# Shaping a nanobody against a RidA family protein

A tryptophan sat at the end of one helix in this site on a RidA family protein from Hyphomicrobiales. Around it lay small alanine and glycine residues, edged by charged side chains.

The target sequence: MNIQRINTRNLPHRGDSVTWNGCVHLSGIMPSDETVSIAEQTADVLREIEAQLANAGTSKAALISATVWLADLDRDFEGFNAVWRGWVDRDNLPARACVQAKLHGKGLLEIAAIAATPPV

The starting nanobody, numbered sequentially rather than by an antibody scheme: EVQLQASGGGLVQPGGSLRLSCAASGIDSDLSVMSWYRQAPGKQREVVATIVGGRFPFYQDSVEGRFTISRDMAKNTVYLQMNSLKPEDTAVYFCNAIDLKNPSKEYWGQGTQVTVSS

Predicted complex (target, then binder):
């Protein structure tokens, strides 16, 4: 069994990513600054997703799926989606769910993503 | 009311550079998402670059490394520096804004023509 794990943040309870069977699974990523607008929090999360995908040897062009949790869906969907549209690879759109959930802390969003590994 | 004034288009040879500007009025710099779109003849309008706040730029793959989006928050002006231009970049370029105070409304500037040819 060939499972590759990355944990650069040294958290005791989860890694950055786990790769198995051609798929990279990212841990949920939350904004680092909970005091800024939904647009800035989204931008921060998306840049961290890109960094984690790059660390795992892949990119947003290989995204398979993204699950987005918003703390307040009615208020923040359009602001979130405006930033997402500017970021996503429009030629390689992932499957996406965007739903409301109670989040830990005061952040406005969290995203978990799965990407394919590129062919060798 | 909200107005976006785009300028800076022109005719340039392959490999050349242009800088587009979009002055925004009636929208809060801190609470907006600003983008550049382009539309080539016979094609759909497509996003090229987006900037969130003054410091989070995003680019489509076809322009990354060649184009730079930036924003002067005090002047509420967004720029697109376009380097290493290719004939494929020929299009009408539009600036776009989404106001986070009223995000169901999108605002568009008038287009500015960019032509890259010998």
């Amino acid at each position: 069994m060939n499972i590759q794990r990355i944990n650069t943040r040294n958290l005791p309870h989860r890694g950055d990513s786990v790769t198995w069977n051609g798929c990279v699974h990212l841990s949920g990523i939350m904004p680092s600054d909970e005091t800024v607008s939904i647009a800035e929090q989204t931008a921060d999360v998306l840049r961290e997703i890109e960094a984690q995908l790059a660390n795992a040897g892949t990119s947003k062009a290989a995204l398979i799926s993204a699950t987005v949790w918003l703390a307040d869906l009615d208020r923040d969907f359009e602001g979130f989606n405006a930033v997402w549209r500017g970021w996503v690879d429009r030629d390689n759109l992932p499957a996406r769910a965007c739903v409301q959930a109670k989040l830990h802390g005061k952040g406005l969003l969290e995203i978990a993503a799965i990407a394919a590994t590129p062919p060798v | 009311e909200v107005q976006l004034q785009a300028s800076g288009g022109g005719l340039v040879q392959p490999g050349g550079s242009l800088r587009l500007s979009c002055a925004a009025s009636g929208i809060d710099s801190d609470l907006s998402v600003m983008s550049w779109y382009r539309q080539a003849p016979g094609k759909q309008r497509e996003v090229v670059a987006t900037i969130v706040g003054g410091r989070f730029p995003f680019y489509q793959d076809s322009v990354e490394g060649r184009f730079t989006i930036s924003r002067d928050m005090a002047k509420n002006t967004v720029y697109l520096q376009m380097n290493s231009l290719k004939p494929e970049d020929t299009a009408v370029y539009f600036c776009n804004a989404i106001d986070l105070k009223n995000p169901s409304k999108e605002y568009w500037g008038q287009g500015t023509q960019v032509t890259v040819s010998s």

All structures and effects here were computed, by comparing predicted interfaces, and none was measured.

At the start, the binder's CDR2 lay across two target helices, with V52, F56 and F58 gathered around the target's A43, and F58 reaching the tryptophan, W87. Binder residues V33 and I98 covered the target's A82. Each round made substitutions in the baseline, the best design up to that point.

Round 1. T50Y and P57A changed two CDR2 residues that grazed the target's G86 and R47, respectively. The pair was predicted to make the binder far less sticky, and the baseline stayed. No reliable pose emerged. Tyrosine may have been too bulky beside the target's backbone, or losing proline may have loosened the loop.

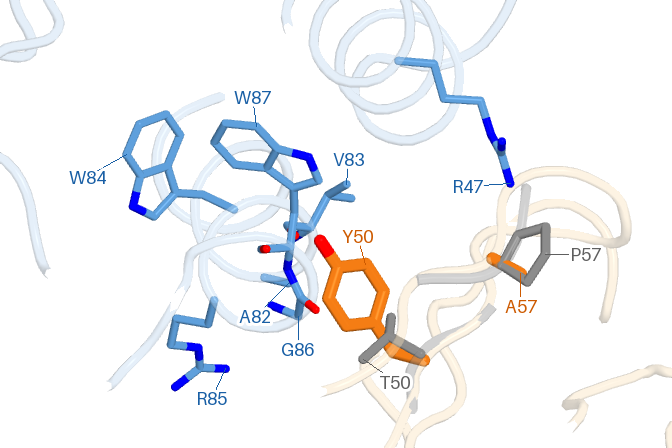
T50Y and P57A overlaid on the baseline pose near target R47 and G86, with old side chains gray, new ones orange and target residues blue. Throughout, dashed lines are the polar contacts of just the one model drawn; the discussion ignores those that don't recur across predictions.

Round 2. T50V, F58D and I98Y came together. The binder's T50 had brushed target G86, F58 had rested against A43, R47, V83 and W87, and I98 against A82. The modelled complex held together far less tightly, and all three were dropped. Its pose was uncertain. Burying a charged aspartate in a largely nonpolar patch was a plausible cost, though the other substitutions could have contributed.

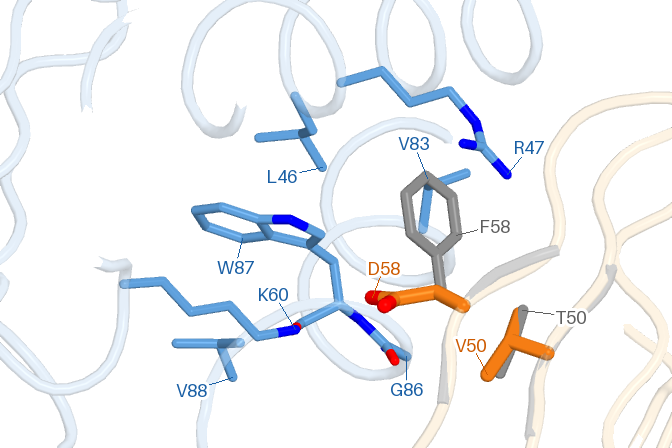
F58D and T50V overlaid on the baseline pose near target R47, G86 and W87.

Round 3. F58L alone replaced the binder ring that touched target A43, R47, V83 and W87. Computed binding was weaker, so phenylalanine stayed. Leucine kept the other contacts but missed V83, and the binder's F56 lost R47. Being hydrophobic was apparently not enough, since a flat ring covers more surface than leucine can.

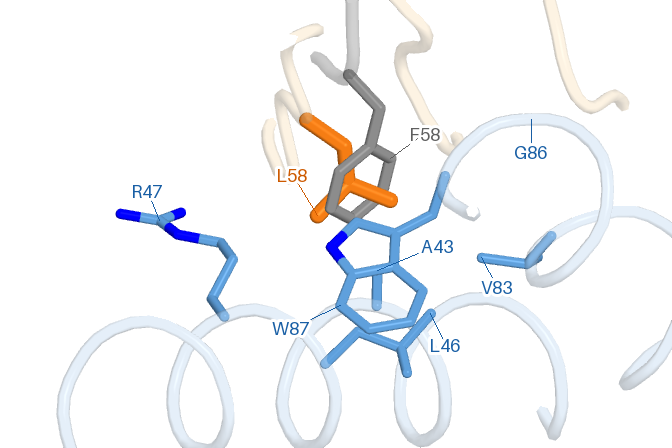
F58L beside target A43, R47, V83 and W87.

Round 4. P57Y replaced the CDR2 proline that skimmed target R47. Following this substitution, the binder was predicted to bind more strongly, and the variant became the baseline. The tyrosine itself made no lasting contact. Instead, framework Q44 and the backbone of R45 gained hydrogen bonds to target R90, although the binder's E46 came near the like-charged target D91. The benefit was probably indirect, perhaps through a change in how the loop sat.

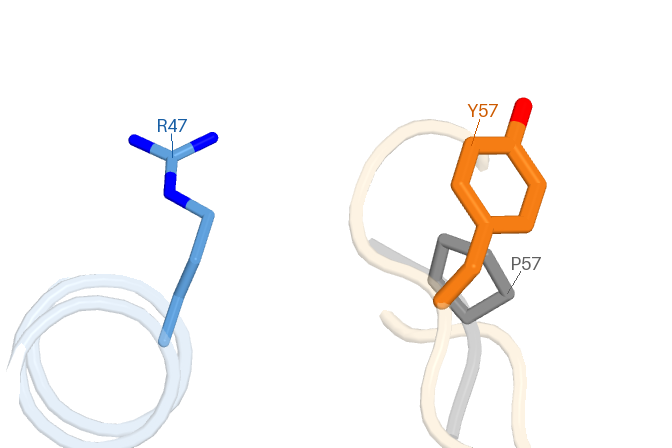
P57Y near target R47.

Round 5. F58L was tried on the new baseline, where the ring touched target A43, L46, R47, E50 and W87. The predicted effect on binding was strongly unfavorable, and it was not kept. Leucine fell short of E50, and the Q44 and R45 hydrogen bonds to target R90 disappeared. New contacts from the binder's Y37 to target R85 and R90 did not compensate. The ring seemed to help seat the whole binder.

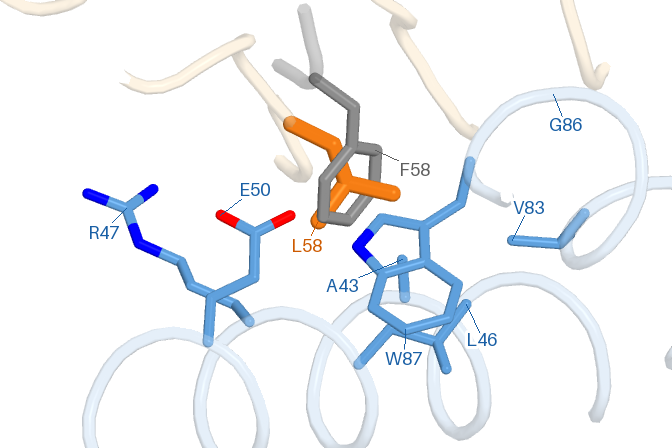
F58L among target A43, L46, R47, E50 and W87.

Round 6. F56I, F58L and I98V were combined. The binder's F56 had spanned target E40, A43, D44 and R47, F58 had covered the neighboring patch through W87, and I98 had touched A82. The modelled binder became much less sticky, leaving the baseline unchanged. No dependable pose was found. F58L had already been costly alone, so this said little about the other two.

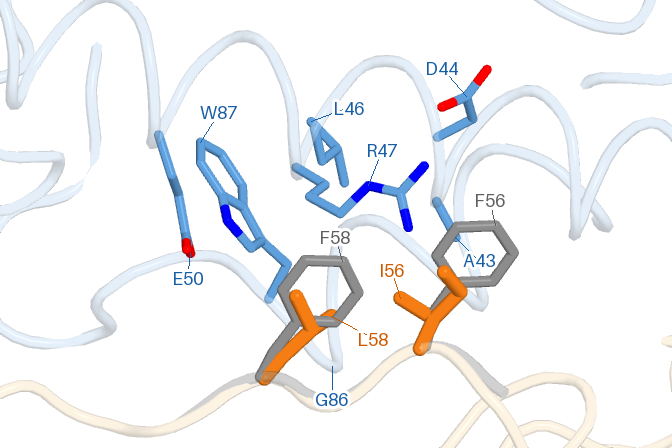
F58L and F56I overlaid on the baseline pose near target A43, R47 and W87.

Round 7. L100F enlarged a CDR3 residue that leaned on target A39. The resulting complex was predicted to be less tight, and leucine was retained. Phenylalanine still touched only A39, while the binder lost hydrogen bonds from Q44 and R45 to target R90 and from Y59 to target K60. The extra bulk may have nudged the binder away from those distant partners.

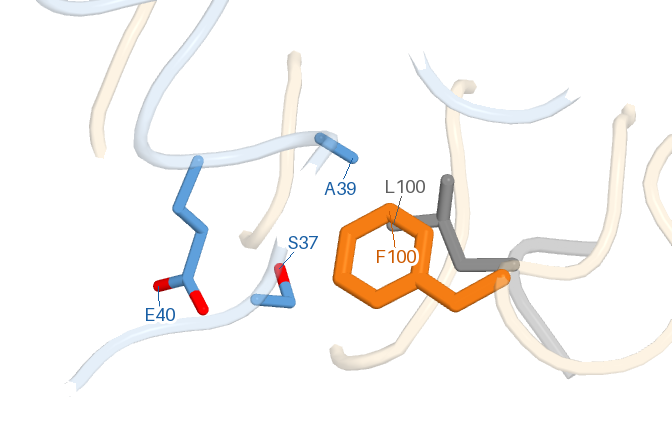
L100F beside target S37, A39 and E40.

Round 8. T50V, F56Q and S104N were made together. In the baseline, T50 hydrogen-bonded to the backbone of target G86, F56 lay over E40, A43, D44 and R47, and S104 lightly touched E78. Computed binding was far weaker, and the set was discarded. The pose moved and the hydrogen bonds to target R90 were lost. Valine still met G86 but had no hydroxyl to bond with it, glutamine only grazed E40 and A43, and asparagine stayed marginal at E78. Either of the first two losses could have mattered.

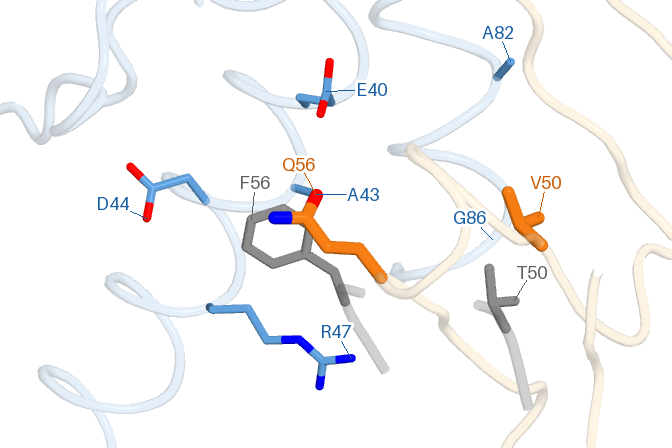
F56Q and T50V near target E40, A43 and G86.

Round 9. F56I and F58L replaced both CDR2 rings, which together covered the target from E40 to E50 and reached W87. Afterward, the binder was expected to bind far more weakly, and the baseline stood. The pose could not be placed with confidence, so I98V had not been needed for the similar result in round 6. Because F58L alone had kept a pose, F56 probably helped anchor the loop.

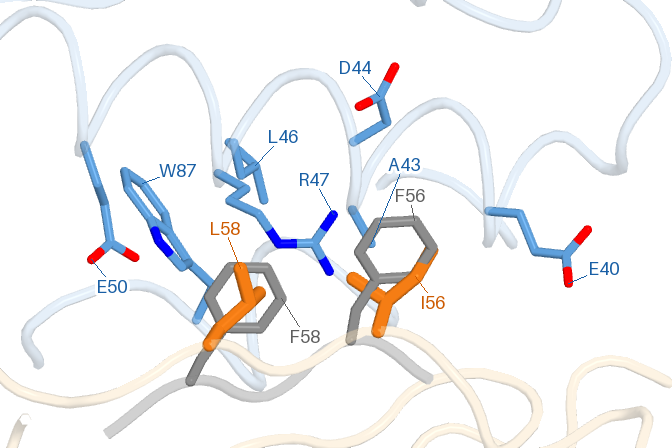
F58L and F56I near target E40, A43, R47 and W87.

Round 10. G53N and I98V changed a CDR2 glycine with no consistent target contact and the CDR3 isoleucine on target A82. Their predicted effect was favorable, and both entered the baseline. N53 formed a hydrogen bond to target E40 and V98 still covered A82, though the R45 backbone bond to target R90 was lost. An amide is a natural partner for glutamate, making the new bond an attractive explanation, but neither substitution was tested alone.

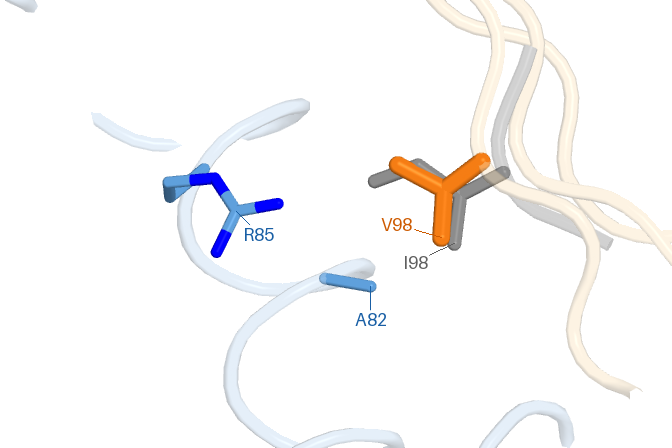
I98V beside target A82 and R85.

Round 11. L31N, R55K and K105I came next. Of the old binder residues, only R55 held a steady contact, a salt bridge with target E40. The trio made the modelled binder stickier and was carried forward. K55 kept the salt bridge and also lay against E40, while N31 and I105 made no regular contact. Lysine may have fitted more snugly, but indirect effects from the other two remained possible.

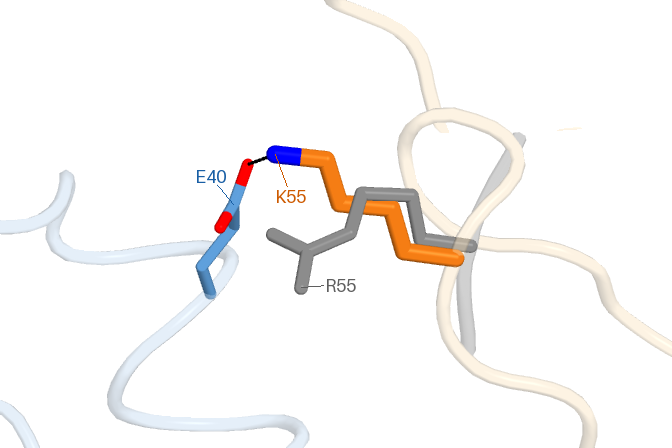
R55K beside target E40.

Round 12. F56I was paired with L100Y, changing the binder's ring over target E40, A43, D44 and R47 and its leucine on A39. The predicted complex was far looser than the baseline, which was kept. Isoleucine touched only A43, while tyrosine spread over target S37, I38 and A39. The binder shifted, and its T50 lost the hydrogen bond to target G86. Shrinking one side chain while enlarging another may have tipped the interface.

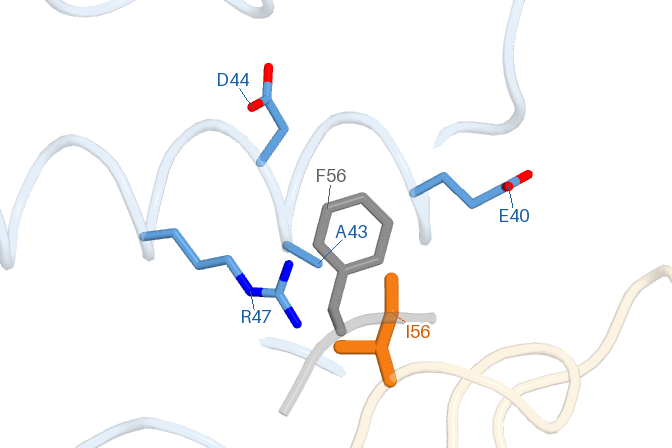
F56I beside target E40, A43, D44 and R47.

Round 13. N31D, K55R and F56I altered a binder residue with no steady contact, the lysine paired with target E40, and the ring spanning E40 to R47. The computation gave weaker binding, and none was adopted. D31 stayed clear of the target, arginine kept the salt bridge without lysine's packing, and isoleucine missed D44. The binder's V52 also lost target A43, and N53 lost its packing on E40. Thinner coverage of this helix was the likely cost.

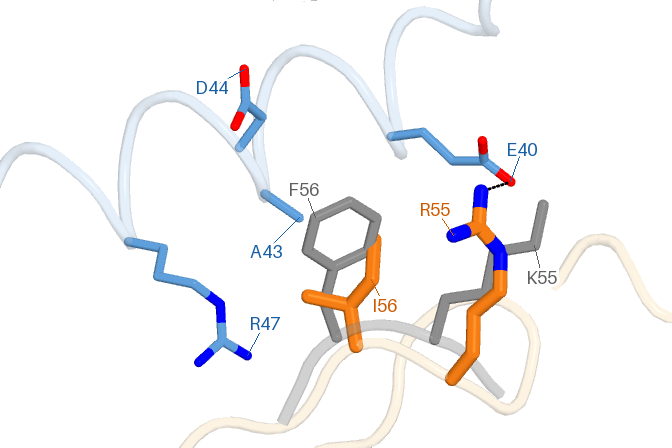
F56I and K55R near target E40, A43, D44 and R47.

Round 14. F56Y and L100Y placed tyrosines where the binder had touched target E40, A43, D44 and R47, and A39, respectively. With both in place, it was predicted to bind much more weakly, so the baseline remained. Y56 preserved the old ring's partners, and Y100 again reached target S37, I38 and A39. As in round 12, the pose moved and T50 lost its bond to target G86. That repetition, together with L100F, cast suspicion on a ring at position 100, although L100Y was never isolated.

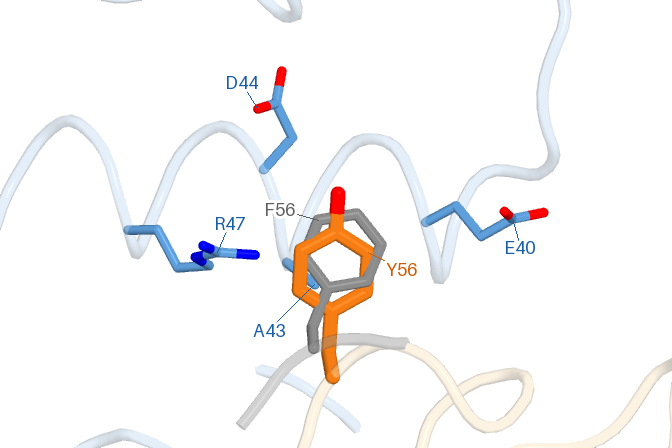
F56Y beside target E40, A43, D44 and R47.

Round 15. N53W replaced the binder asparagine that touched and hydrogen-bonded to target E40. The modelled effect was sharply unfavorable, and asparagine stayed. Tryptophan spread across target S37, A39 and E40, but the hydrogen bond vanished and the binder's K55 no longer packed against E40. A compact polar group apparently suited this charged edge better than a large ring.

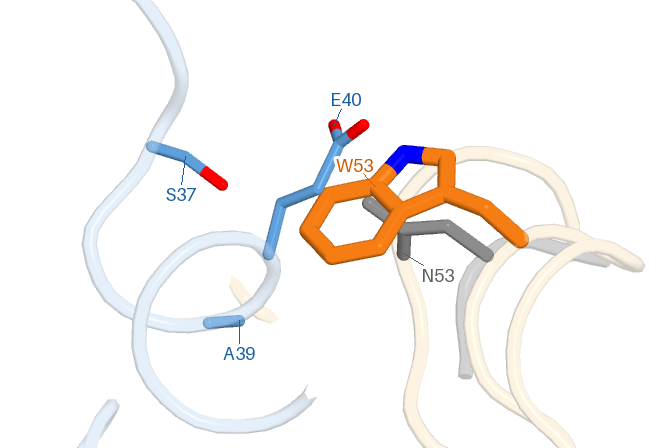
N53W against target S37, A39 and E40.

Round 16. S35D, T50D and Y59F were combined. The binder's S35 had skimmed target G86, T50 had hydrogen-bonded to its backbone, and the backbone of Y59 had bonded to target K60. The variant was predicted to be far less sticky and was set aside. It had no trustworthy pose. Aspartates near G86 would probably bury negative charge against a backbone carbonyl, whereas phenylalanine could in principle keep a backbone bond.

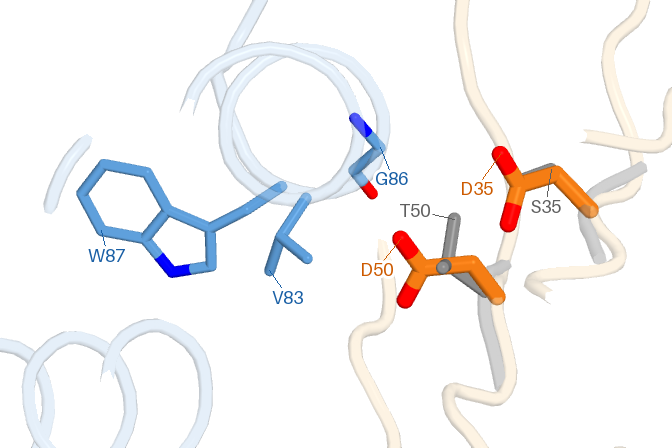
T50D and S35D overlaid on the baseline pose near target V83, G86 and W87.

Round 17. K55N and F58V changed the binder's salt-bridge partner for target E40 and its ring on A43, L46, R47 and W87. The computed complex bound far less tightly, and the baseline held. N55 lost steady contact, valine reached only target G86 and W87, and the shifted binder gave up T50's hydrogen bond. Removing both a charge pair and a broad packing surface probably loosened CDR2's grip.

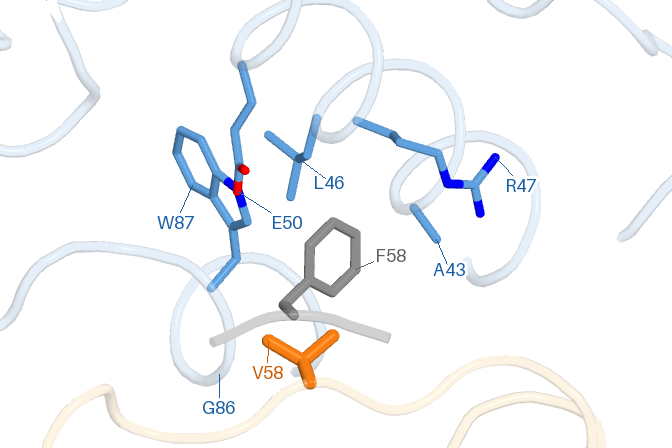
F58V near target A43, R47, G86 and W87.

The best design overall came from round 11 and carried L31N, G53N, R55K, P57Y, I98V and K105I. Its interface was confidently modelled, and its predicted binding was far better than the start's.

The final sequence: EVQLQASGGGLVQPGGSLRLSCAASGIDSDNSVMSWYRQAPGKQREVVATIVNGKFYFYQDSVEGRFTISRDMAKNTVYLQMNSLKPEDTAVYFCNAVDLKNPSIEYWGQGTQVTVSS

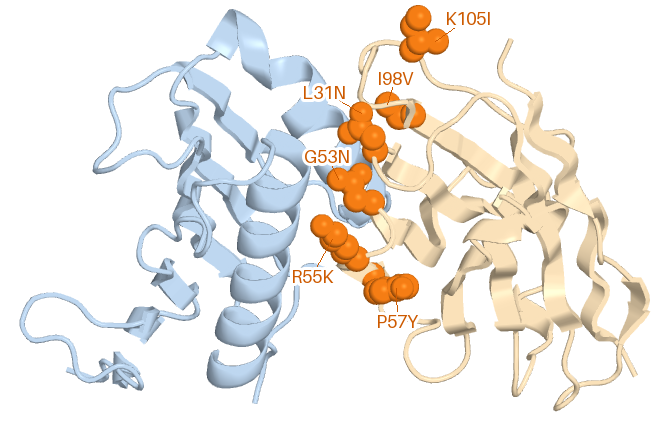
The final complex, with the target pale blue, the binder pale orange and side chains that differ from the start as orange spheres.

For this target, the predictions favored an interface carried by CDR2. The clearest preference was for phenylalanine at binder position 58, against target A43, L46, R47 and W87. A second ring at 56, spanning E40 to R47, also appeared useful, though it was never changed alone. Target E40 was best served by asparagine at 53 and lysine at 55, and the G86 backbone by a small hydrogen-bond donor, threonine, at 50. Tyrosine was preferred to proline at 57 despite making no steady contact.

Around that core, the favored design used modest aliphatic side chains on the target's alanines, with V33 and V98 on A82, V52 on A39 and A43, and L100 on A39. The predictions argued against shrinking F58 or putting large rings at 53 and 100. Less directly, from combined substitutions, they discouraged removing the ring at 56, losing the hydroxyl at 50, or placing negative charge beside the target's G86 and W87.